User: What is the target, and where does the antibody sit on it?

Target sequence: MQPAEINKALVQVNDYLQQQSRTLQFSIDQTTHQTIIKVVDQSTGQVLRQIPPESMVILAQRLQEMQHMESTGVVVKT

Starting antibody Fv: VH: EVQLQQSGAELVRPGALVKLSCKASGFTFTGSNVHWVKQRPEQGLEWIGWIRASNGHTIYDPRFRGKASITADTSSNTAYLQLSSLTSEDAAVYYCATSDDSSSTDFAYWGQGTTLTVSA VL: DIQMTQSPSSLFASLGGKVTITCKASQDVIFILAWFQHKPGKGPRLLIHYARGLQPGIPSRFSGSGSGRDYSFSISNLEPEDIATYYCLQELSRSTFGGGTKLEIK

Computed backbone of the complex, before any changes:
């Protein structure tokens, strides 16, 4: 798992959440020798859960696929 | 081998306080989060809250604030659920659950459950 | 605070058949949704993680799908051991279980 790939996934998911005016943010935690992803409530600073980096990439891919389907599913009536 | 061993069944009086335990083995406890879940017949599963073992940080479902208190003791690899001011609504089976430190899944491992009975 | 609406609350099905259970979230949970099997006298069993991921050791006749606020869980080729109550769980913001679906097989 490449660090750049993880950071790209974070940006994609965080941008999506920001568009929805959500206060949640995914962030990298490297305070141990193991990289994990935290889900943080920005309004309180609380860590709500943690996930492995592999899951972050999967989530970003699924989000991108969902957004593609929404774009291709738009029917223009003229 | 991940295991969560919960304390035995409890019979308590209304208004009392009880502390349930969940002892972990087979994984790095300080790298884990421990969840507590309530199960009443006909009511389904209810998430109570979560504790991050490394620093003791907790999050609760608002419905359990003032009722539940979750703690952890890293020296004994044990998480605790304390329930106060017990009523008949607190009678349930209580489960602890964890995500292992290398899994992509939360709630992958569950304790056997502790039955709490509240009687006069 | 995310609520989960699970449908239906109960099901009757035939051996060898297929059932589908749905969960609707009050807010987008971005695939952070799991499905569990719960039988009396035992702790719940994780079946599906992140909406579509099959947990190791779970038969492939169990599956999950969905996105955004709308998720589905299916069991094909129903067997007697599938008699249980099934729950969805969102884990994006705290955790919230759906109301459960009791499956009975005739």

Model: It is the flagellar protein FlaG from Acidihalobacter. The site combines helix residues such as Tyr16, Leu59 and Arg62, strand residues including Leu24, Phe26 and Gln46 to Ile51, and loop residues Arg22 and Pro52. All structures and binding outcomes here are computed, not measured.

Antibody residues are marked HC (heavy chain) or LC (light chain) and numbered sequentially along each; unmarked residues are FlaG's. Each round is compared with the reference, the best design so far.

User: What comes of HC Asp106→Tyr, LC Glu91→Trp and LC Arg94→Val?

Model: A large predicted loss, with no reliable pose. Both acids form salt bridges with Arg49 in the reference, while LC Arg94 only grazes FlaG. Replacing them with bulky aromatics plausibly leaves that positive charge unpartnered.

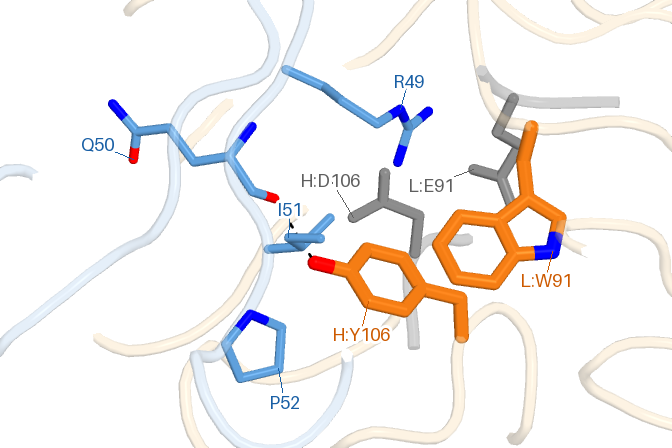
HC Asp106→Tyr and LC Glu91→Trp near Arg49, with old side chains gray, new ones orange and target residues blue. Dashes in these pictures mark polar contacts in a single prediction; the text follows the consensus of the predictions, so the two can differ.

User: And HC Asn33→Ile, HC His57→Arg and LC Tyr50→Arg?

Model: Predicted binding is much weaker, and the pose uncertain. The reference's HC Asn33 rests on Gln50, HC His57 brushes Val47, and LC Tyr50 contacts Ser55 and Arg62. Another arginine near Arg62 may be repelled, though no edit is isolated.

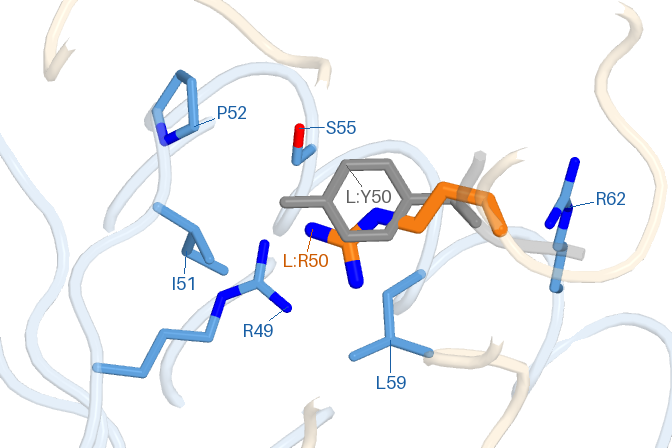
LC Tyr50→Arg with Ser55, Leu59 and Arg62.

User: What about LC Asp28→Trp alone?

Model: The predicted loss is large. The aspartate, in CDR-L1, hydrogen-bonds to Tyr16 and has a backbone hydrogen bond with Arg22. Tryptophan yields no dependable pose, suggesting it is too bulky for this polar contact.

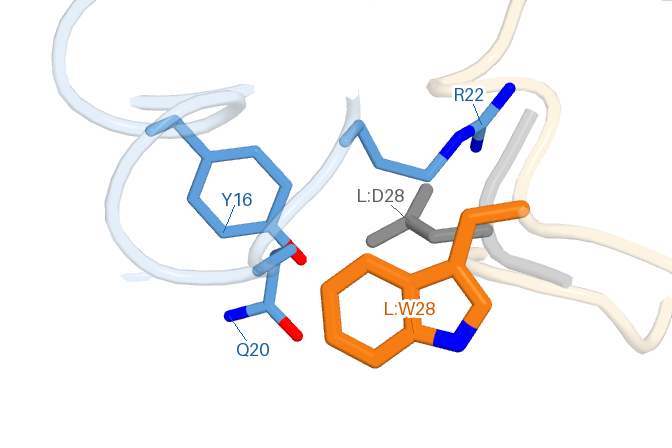
LC Asp28→Trp with Tyr16, Gln20 and Arg22.

User: How do HC Thr58→Val, LC Phe31→Pro and LC Ile32→His fare?

Model: They give much weaker predicted binding and no settled pose. HC Thr58 has no steady contact, but LC Phe31 lies against Leu59, Arg62 and Leu63, and LC Ile32 against Phe26 and Leu59. Proline may distort the loop, and polar histidine may suit that hydrophobic patch poorly.

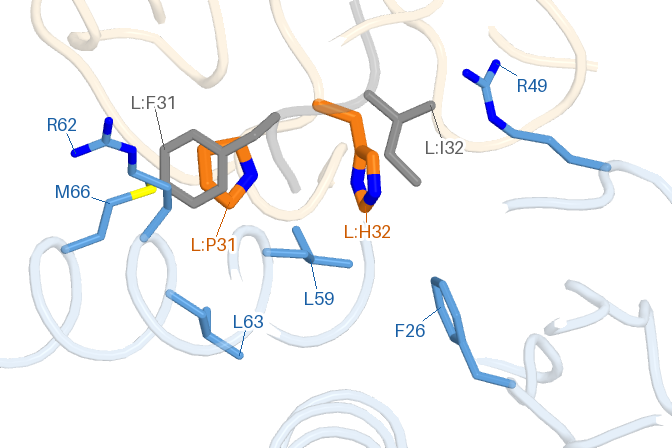
LC Phe31→Pro and LC Ile32→His with Phe26, Leu59 and Arg62.

User: What about HC Arg52→Lys, LC Asp28→Asn and LC Leu92→Met?

Model: Predicted binding is weaker, despite new hydrogen bonds from HC Lys52 to Gln50 and LC Tyr50 to Ser55. LC Asn28 keeps its hydrogen bonds but no longer packs against Tyr16, and LC Met92 keeps Leu24 but loses Phe26. The lost packing may outweigh the additions.

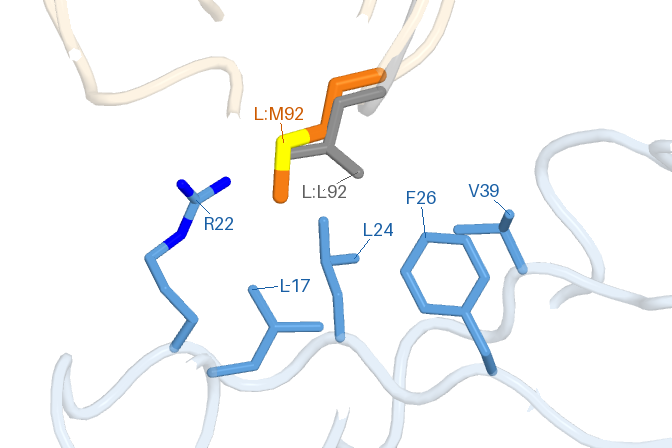
LC Leu92→Met with Leu24 and Phe26.

User: And HC Asp106→Asn, LC Phe31→Tyr and LC Ile32→Gly?

Model: That is a large predicted loss, without a trustworthy pose. Asparagine cannot form a salt bridge with Arg49, and glycine has no side chain to cover Phe26 and Leu59. Either could matter, as could the tyrosine.

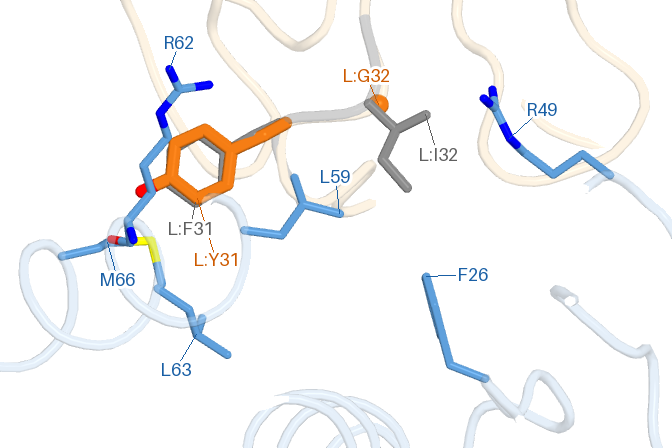
LC Phe31→Tyr and LC Ile32→Gly, overlaid on the reference pose, with Phe26, Leu59 and Arg62.

User: What does LC Asp28→Leu do?

Model: It weakens predicted binding. Leucine packs against Tyr16 and Gln20 and keeps the backbone bond with Arg22, but cannot hydrogen-bond to Tyr16. LC Tyr50 gains a bond to Ser55, apparently too little to compensate.

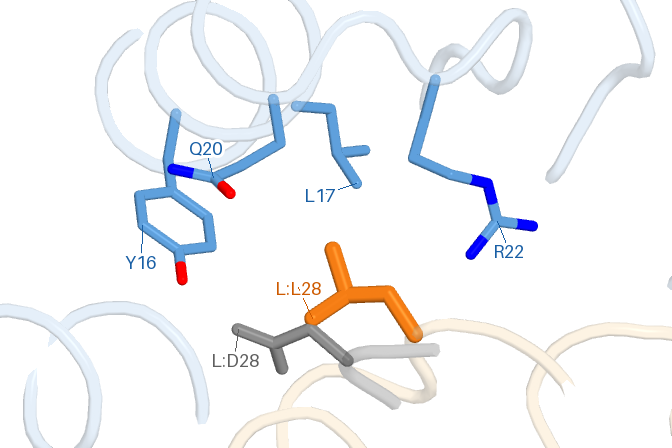
LC Asp28→Leu with Tyr16, Gln20 and Arg22.

User: And HC Asn33→Gln?

Model: Predicted binding is essentially unchanged. Both amides rest against Gln50, so this CDR-H1 position seems to tolerate extra length.

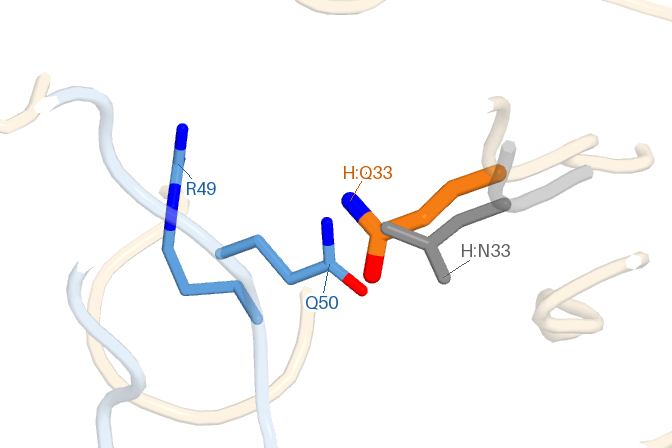
HC Asn33→Gln with Arg49 and Gln50.

User: How about HC Asp106→Ala, LC Ile32→Leu and LC Ser93→Arg?

Model: A predicted loss, with the pose in doubt. Alanine gives up an Arg49 salt bridge, leucine reshapes the side chain facing Phe26, and arginine adds charge where serine skims Leu24 and Leu48. Their effects cannot be separated.

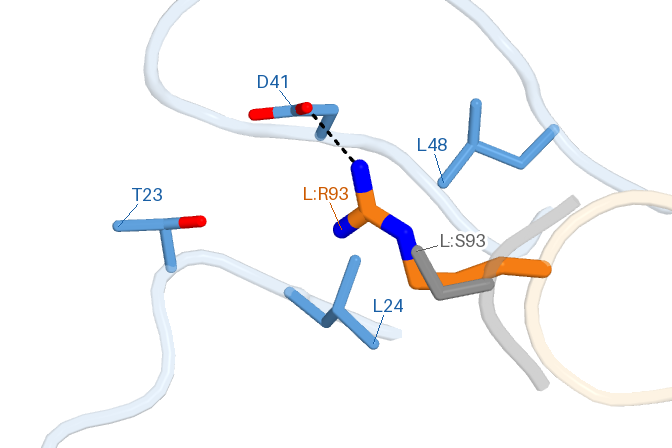
LC Ser93→Arg with Leu24, Asp41 and Leu48.

User: What follows from HC Thr58→Ser, LC Ile30→Val and LC Arg52→Asp?

Model: Far weaker predicted binding, and no clear pose. Valine may shrink LC Ile30's packing against Tyr16 and Phe26. LC Arg52 sits near the like-charged Arg62 but pairs with Glu65, so reversing its charge sacrifices a salt bridge.

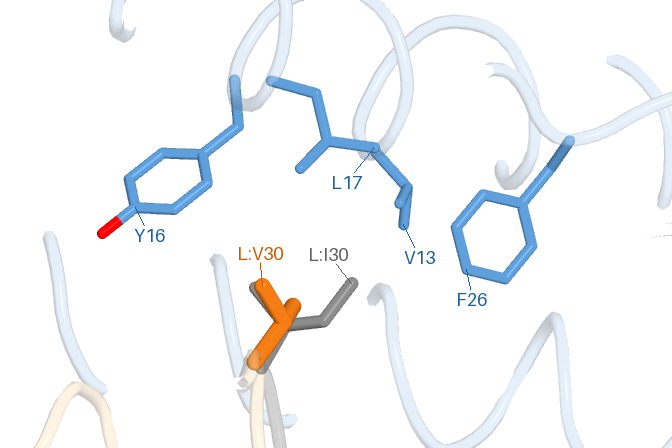
LC Ile30→Val, overlaid on the reference pose, with Tyr16 and Phe26.

User: And HC His57→Lys, HC Asp106→Pro and LC Ile32→Leu?

Model: The predicted loss is large, and the placement unreliable. Proline removes an Arg49 partner and may bend CDR-H3, while the other edits alter contacts with Val47, Phe26 and Leu59. The cause is unresolved.

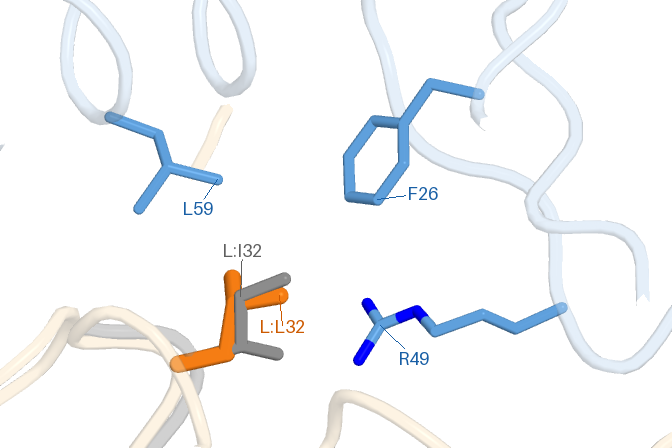
LC Ile32→Leu with Phe26, Arg49 and Leu59.

User: What about HC Gly31→Ser, HC His57→Gln and LC Ser95→Asp?

Model: Predicted binding is stronger, and all three carry forward into the reference. LC position 95 in CDR-L3 goes from no steady contact to a salt bridge with Arg49, a plausible but unisolated cause. The HC edits touch FlaG only lightly. Elsewhere, LC Asp28 reaches Gln20 and LC Tyr50 hydrogen-bonds to Ser55.

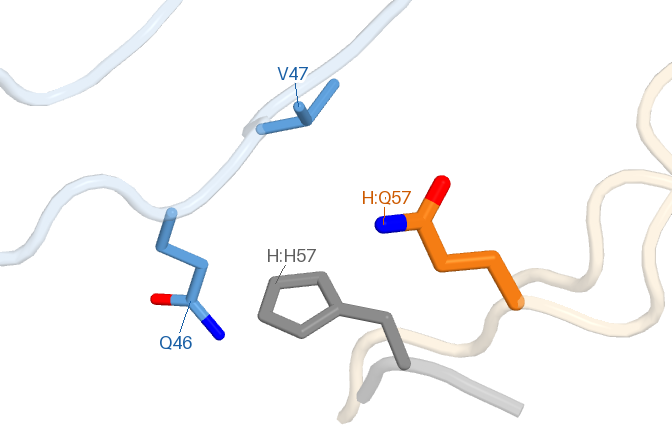
HC His57→Gln with Gln46 and Val47.

User: What does HC Asp106→Ser do now?

Model: Predicted binding holds about level, and the reference stays. Here the aspartate only grazes Arg49, as does serine. With LC Asp95 supplying a salt bridge, this acid may be dispensable.

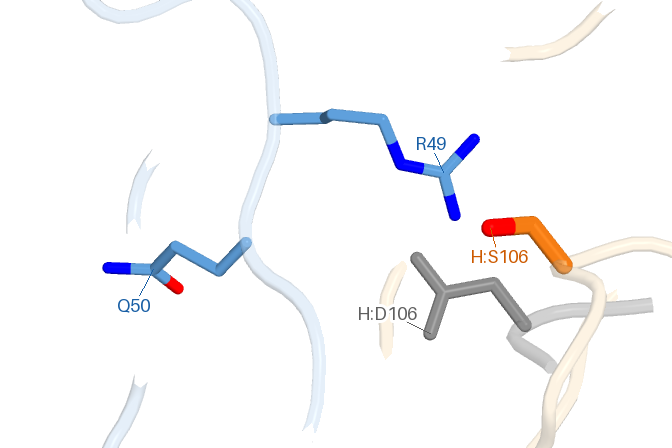
HC Asp106→Ser with Arg49 and Gln50.

User: And LC Phe31→Tyr, LC Ile32→Val and LC Tyr50→Lys?

Model: They bring a large predicted loss and no convincing pose. The original residues together cover Phe26, Ser55, Leu59, Arg62 and Met66. Valine offers less hydrophobic surface and lysine puts positive charge near Arg62; either may contribute.

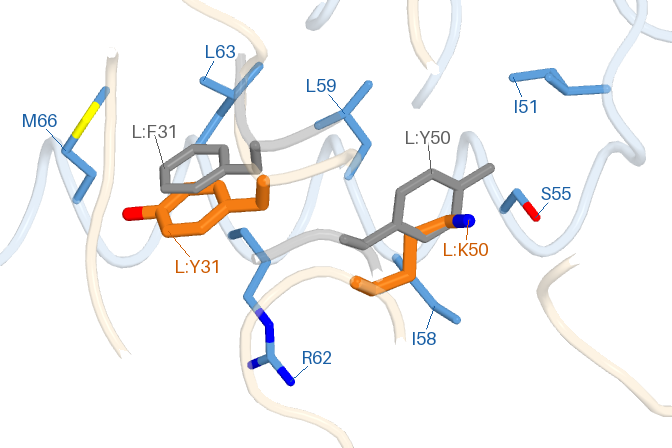
LC Phe31→Tyr and LC Tyr50→Lys with Ser55, Arg62 and Met66.

User: How does LC Ile32→Met fare?

Model: It is a predicted gain, and joins the reference. Methionine contacts Phe26 and Leu59 just as isoleucine does, so the contacts alone don't explain it. Its flexible, unbranched chain may fit more snugly.

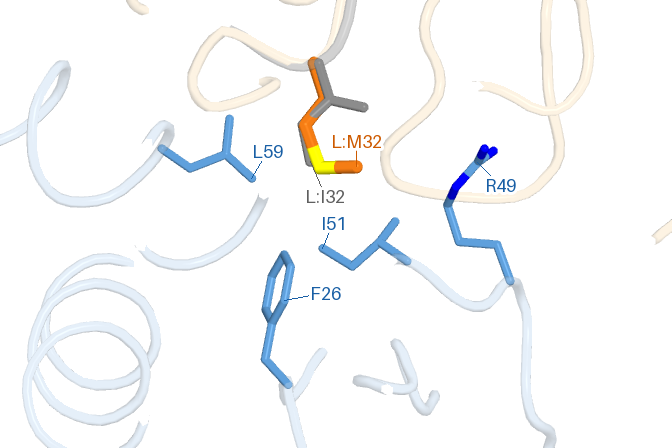
LC Ile32→Met with Phe26 and Leu59.

User: What about HC Asn33→Tyr, HC Thr105→Asp and LC Phe31→Ser?

Model: Predicted binding strengthens, and all three are kept. HC Tyr33 still lies against Gln50, and HC position 105 has no steady contact before or after. LC Ser31 retains Arg62 but gives up Leu63 and Met66, while LC Tyr50 gains Ile58. The smaller residue may let its neighbours settle, though no edit can take the credit.

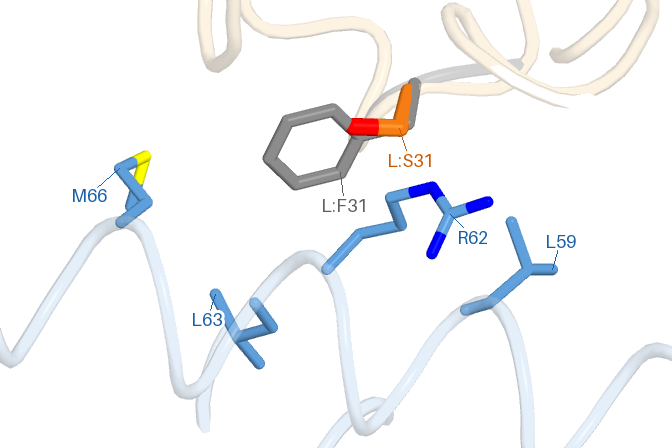
LC Phe31→Ser with Arg62, Leu63 and Met66.

User: And LC Gln27→Lys, LC Glu91→Trp and LC Asp95→Glu?

Model: Predicted binding is much weaker. LC Lys27 trades a hydrogen bond with Arg22 for a like-charge encounter. LC Trp91 adds packing against Arg49 and Ile51, and LC Glu95 keeps its salt bridge, but HC Asp106 loses the one it makes in this reference. Poorer charge matching around both arginines is a plausible cause.

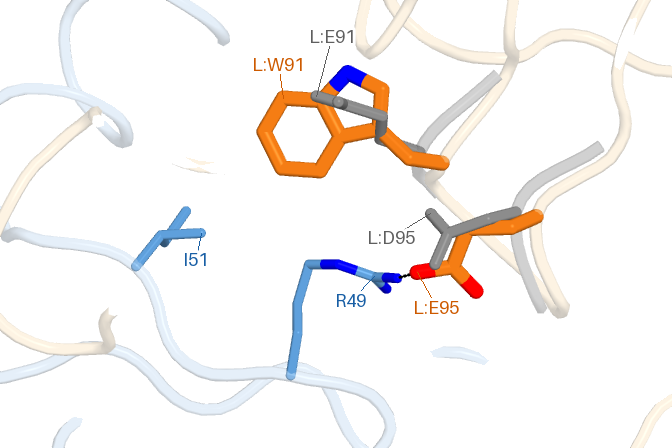
LC Glu91→Trp and LC Asp95→Glu with Arg49 and Ile51.

User: Which design is best overall?

Model: The one carrying HC Ser31, Tyr33, Gln57 and Asp105 with LC Ser31, Met32 and Asp95. Its predicted binding is far stronger than the start's, and its interface is modelled with confidence.

Final sequences: VH: EVQLQQSGAELVRPGALVKLSCKASGFTFTSSYVHWVKQRPEQGLEWIGWIRASNGQTIYDPRFRGKASITADTSSNTAYLQLSSLTSEDAAVYYCATSDDSSSDDFAYWGQGTTLTVSA VL: DIQMTQSPSSLFASLGGKVTITCKASQDVISMLAWFQHKPGKGPRLLIHYARGLQPGIPSRFSGSGSGRDYSFSISNLEPEDIATYYCLQELSRDTFGGGTKLEIK

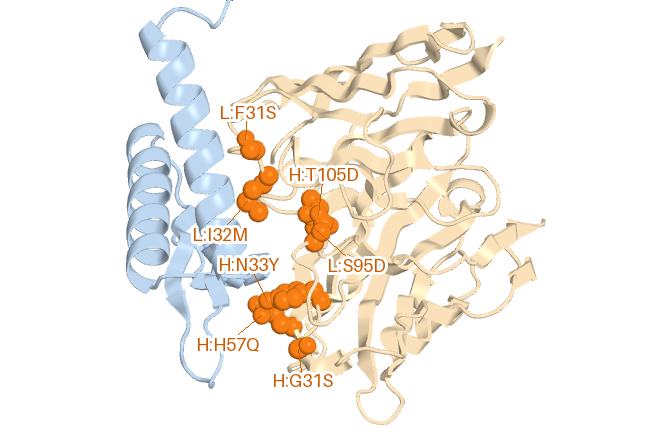
The final complex, with FlaG pale blue, the antibody pale orange and side chains differing from the start as orange spheres.

User: What does FlaG want from a binder?

Model: The predictions favor hydrophobic side chains over Phe26 and its neighbours, supplied by LC Ile30, LC Leu92 and LC Met32. They favor acids around Arg49, notably LC Asp95, with HC Asp106 replaceable by serine once that is present. At Tyr16 they favor a small hydrogen-bonding residue, LC Asp28, over leucine or tryptophan.

LC Gln27 bonds to Arg22, LC Tyr50 lies along the Ser55 to Arg62 helix, and LC Arg52 pairs with Glu65. HC Trp50 and HC Ile59, both untested, cover Leu48. HC position 33 accepts an amide or aromatic, and LC position 31 can be small.

On the evidence of combined edits, the predictions disfavor new positive charge near Arg22 or Arg62, tryptophan at LC position 91, and small or polar residues facing Phe26.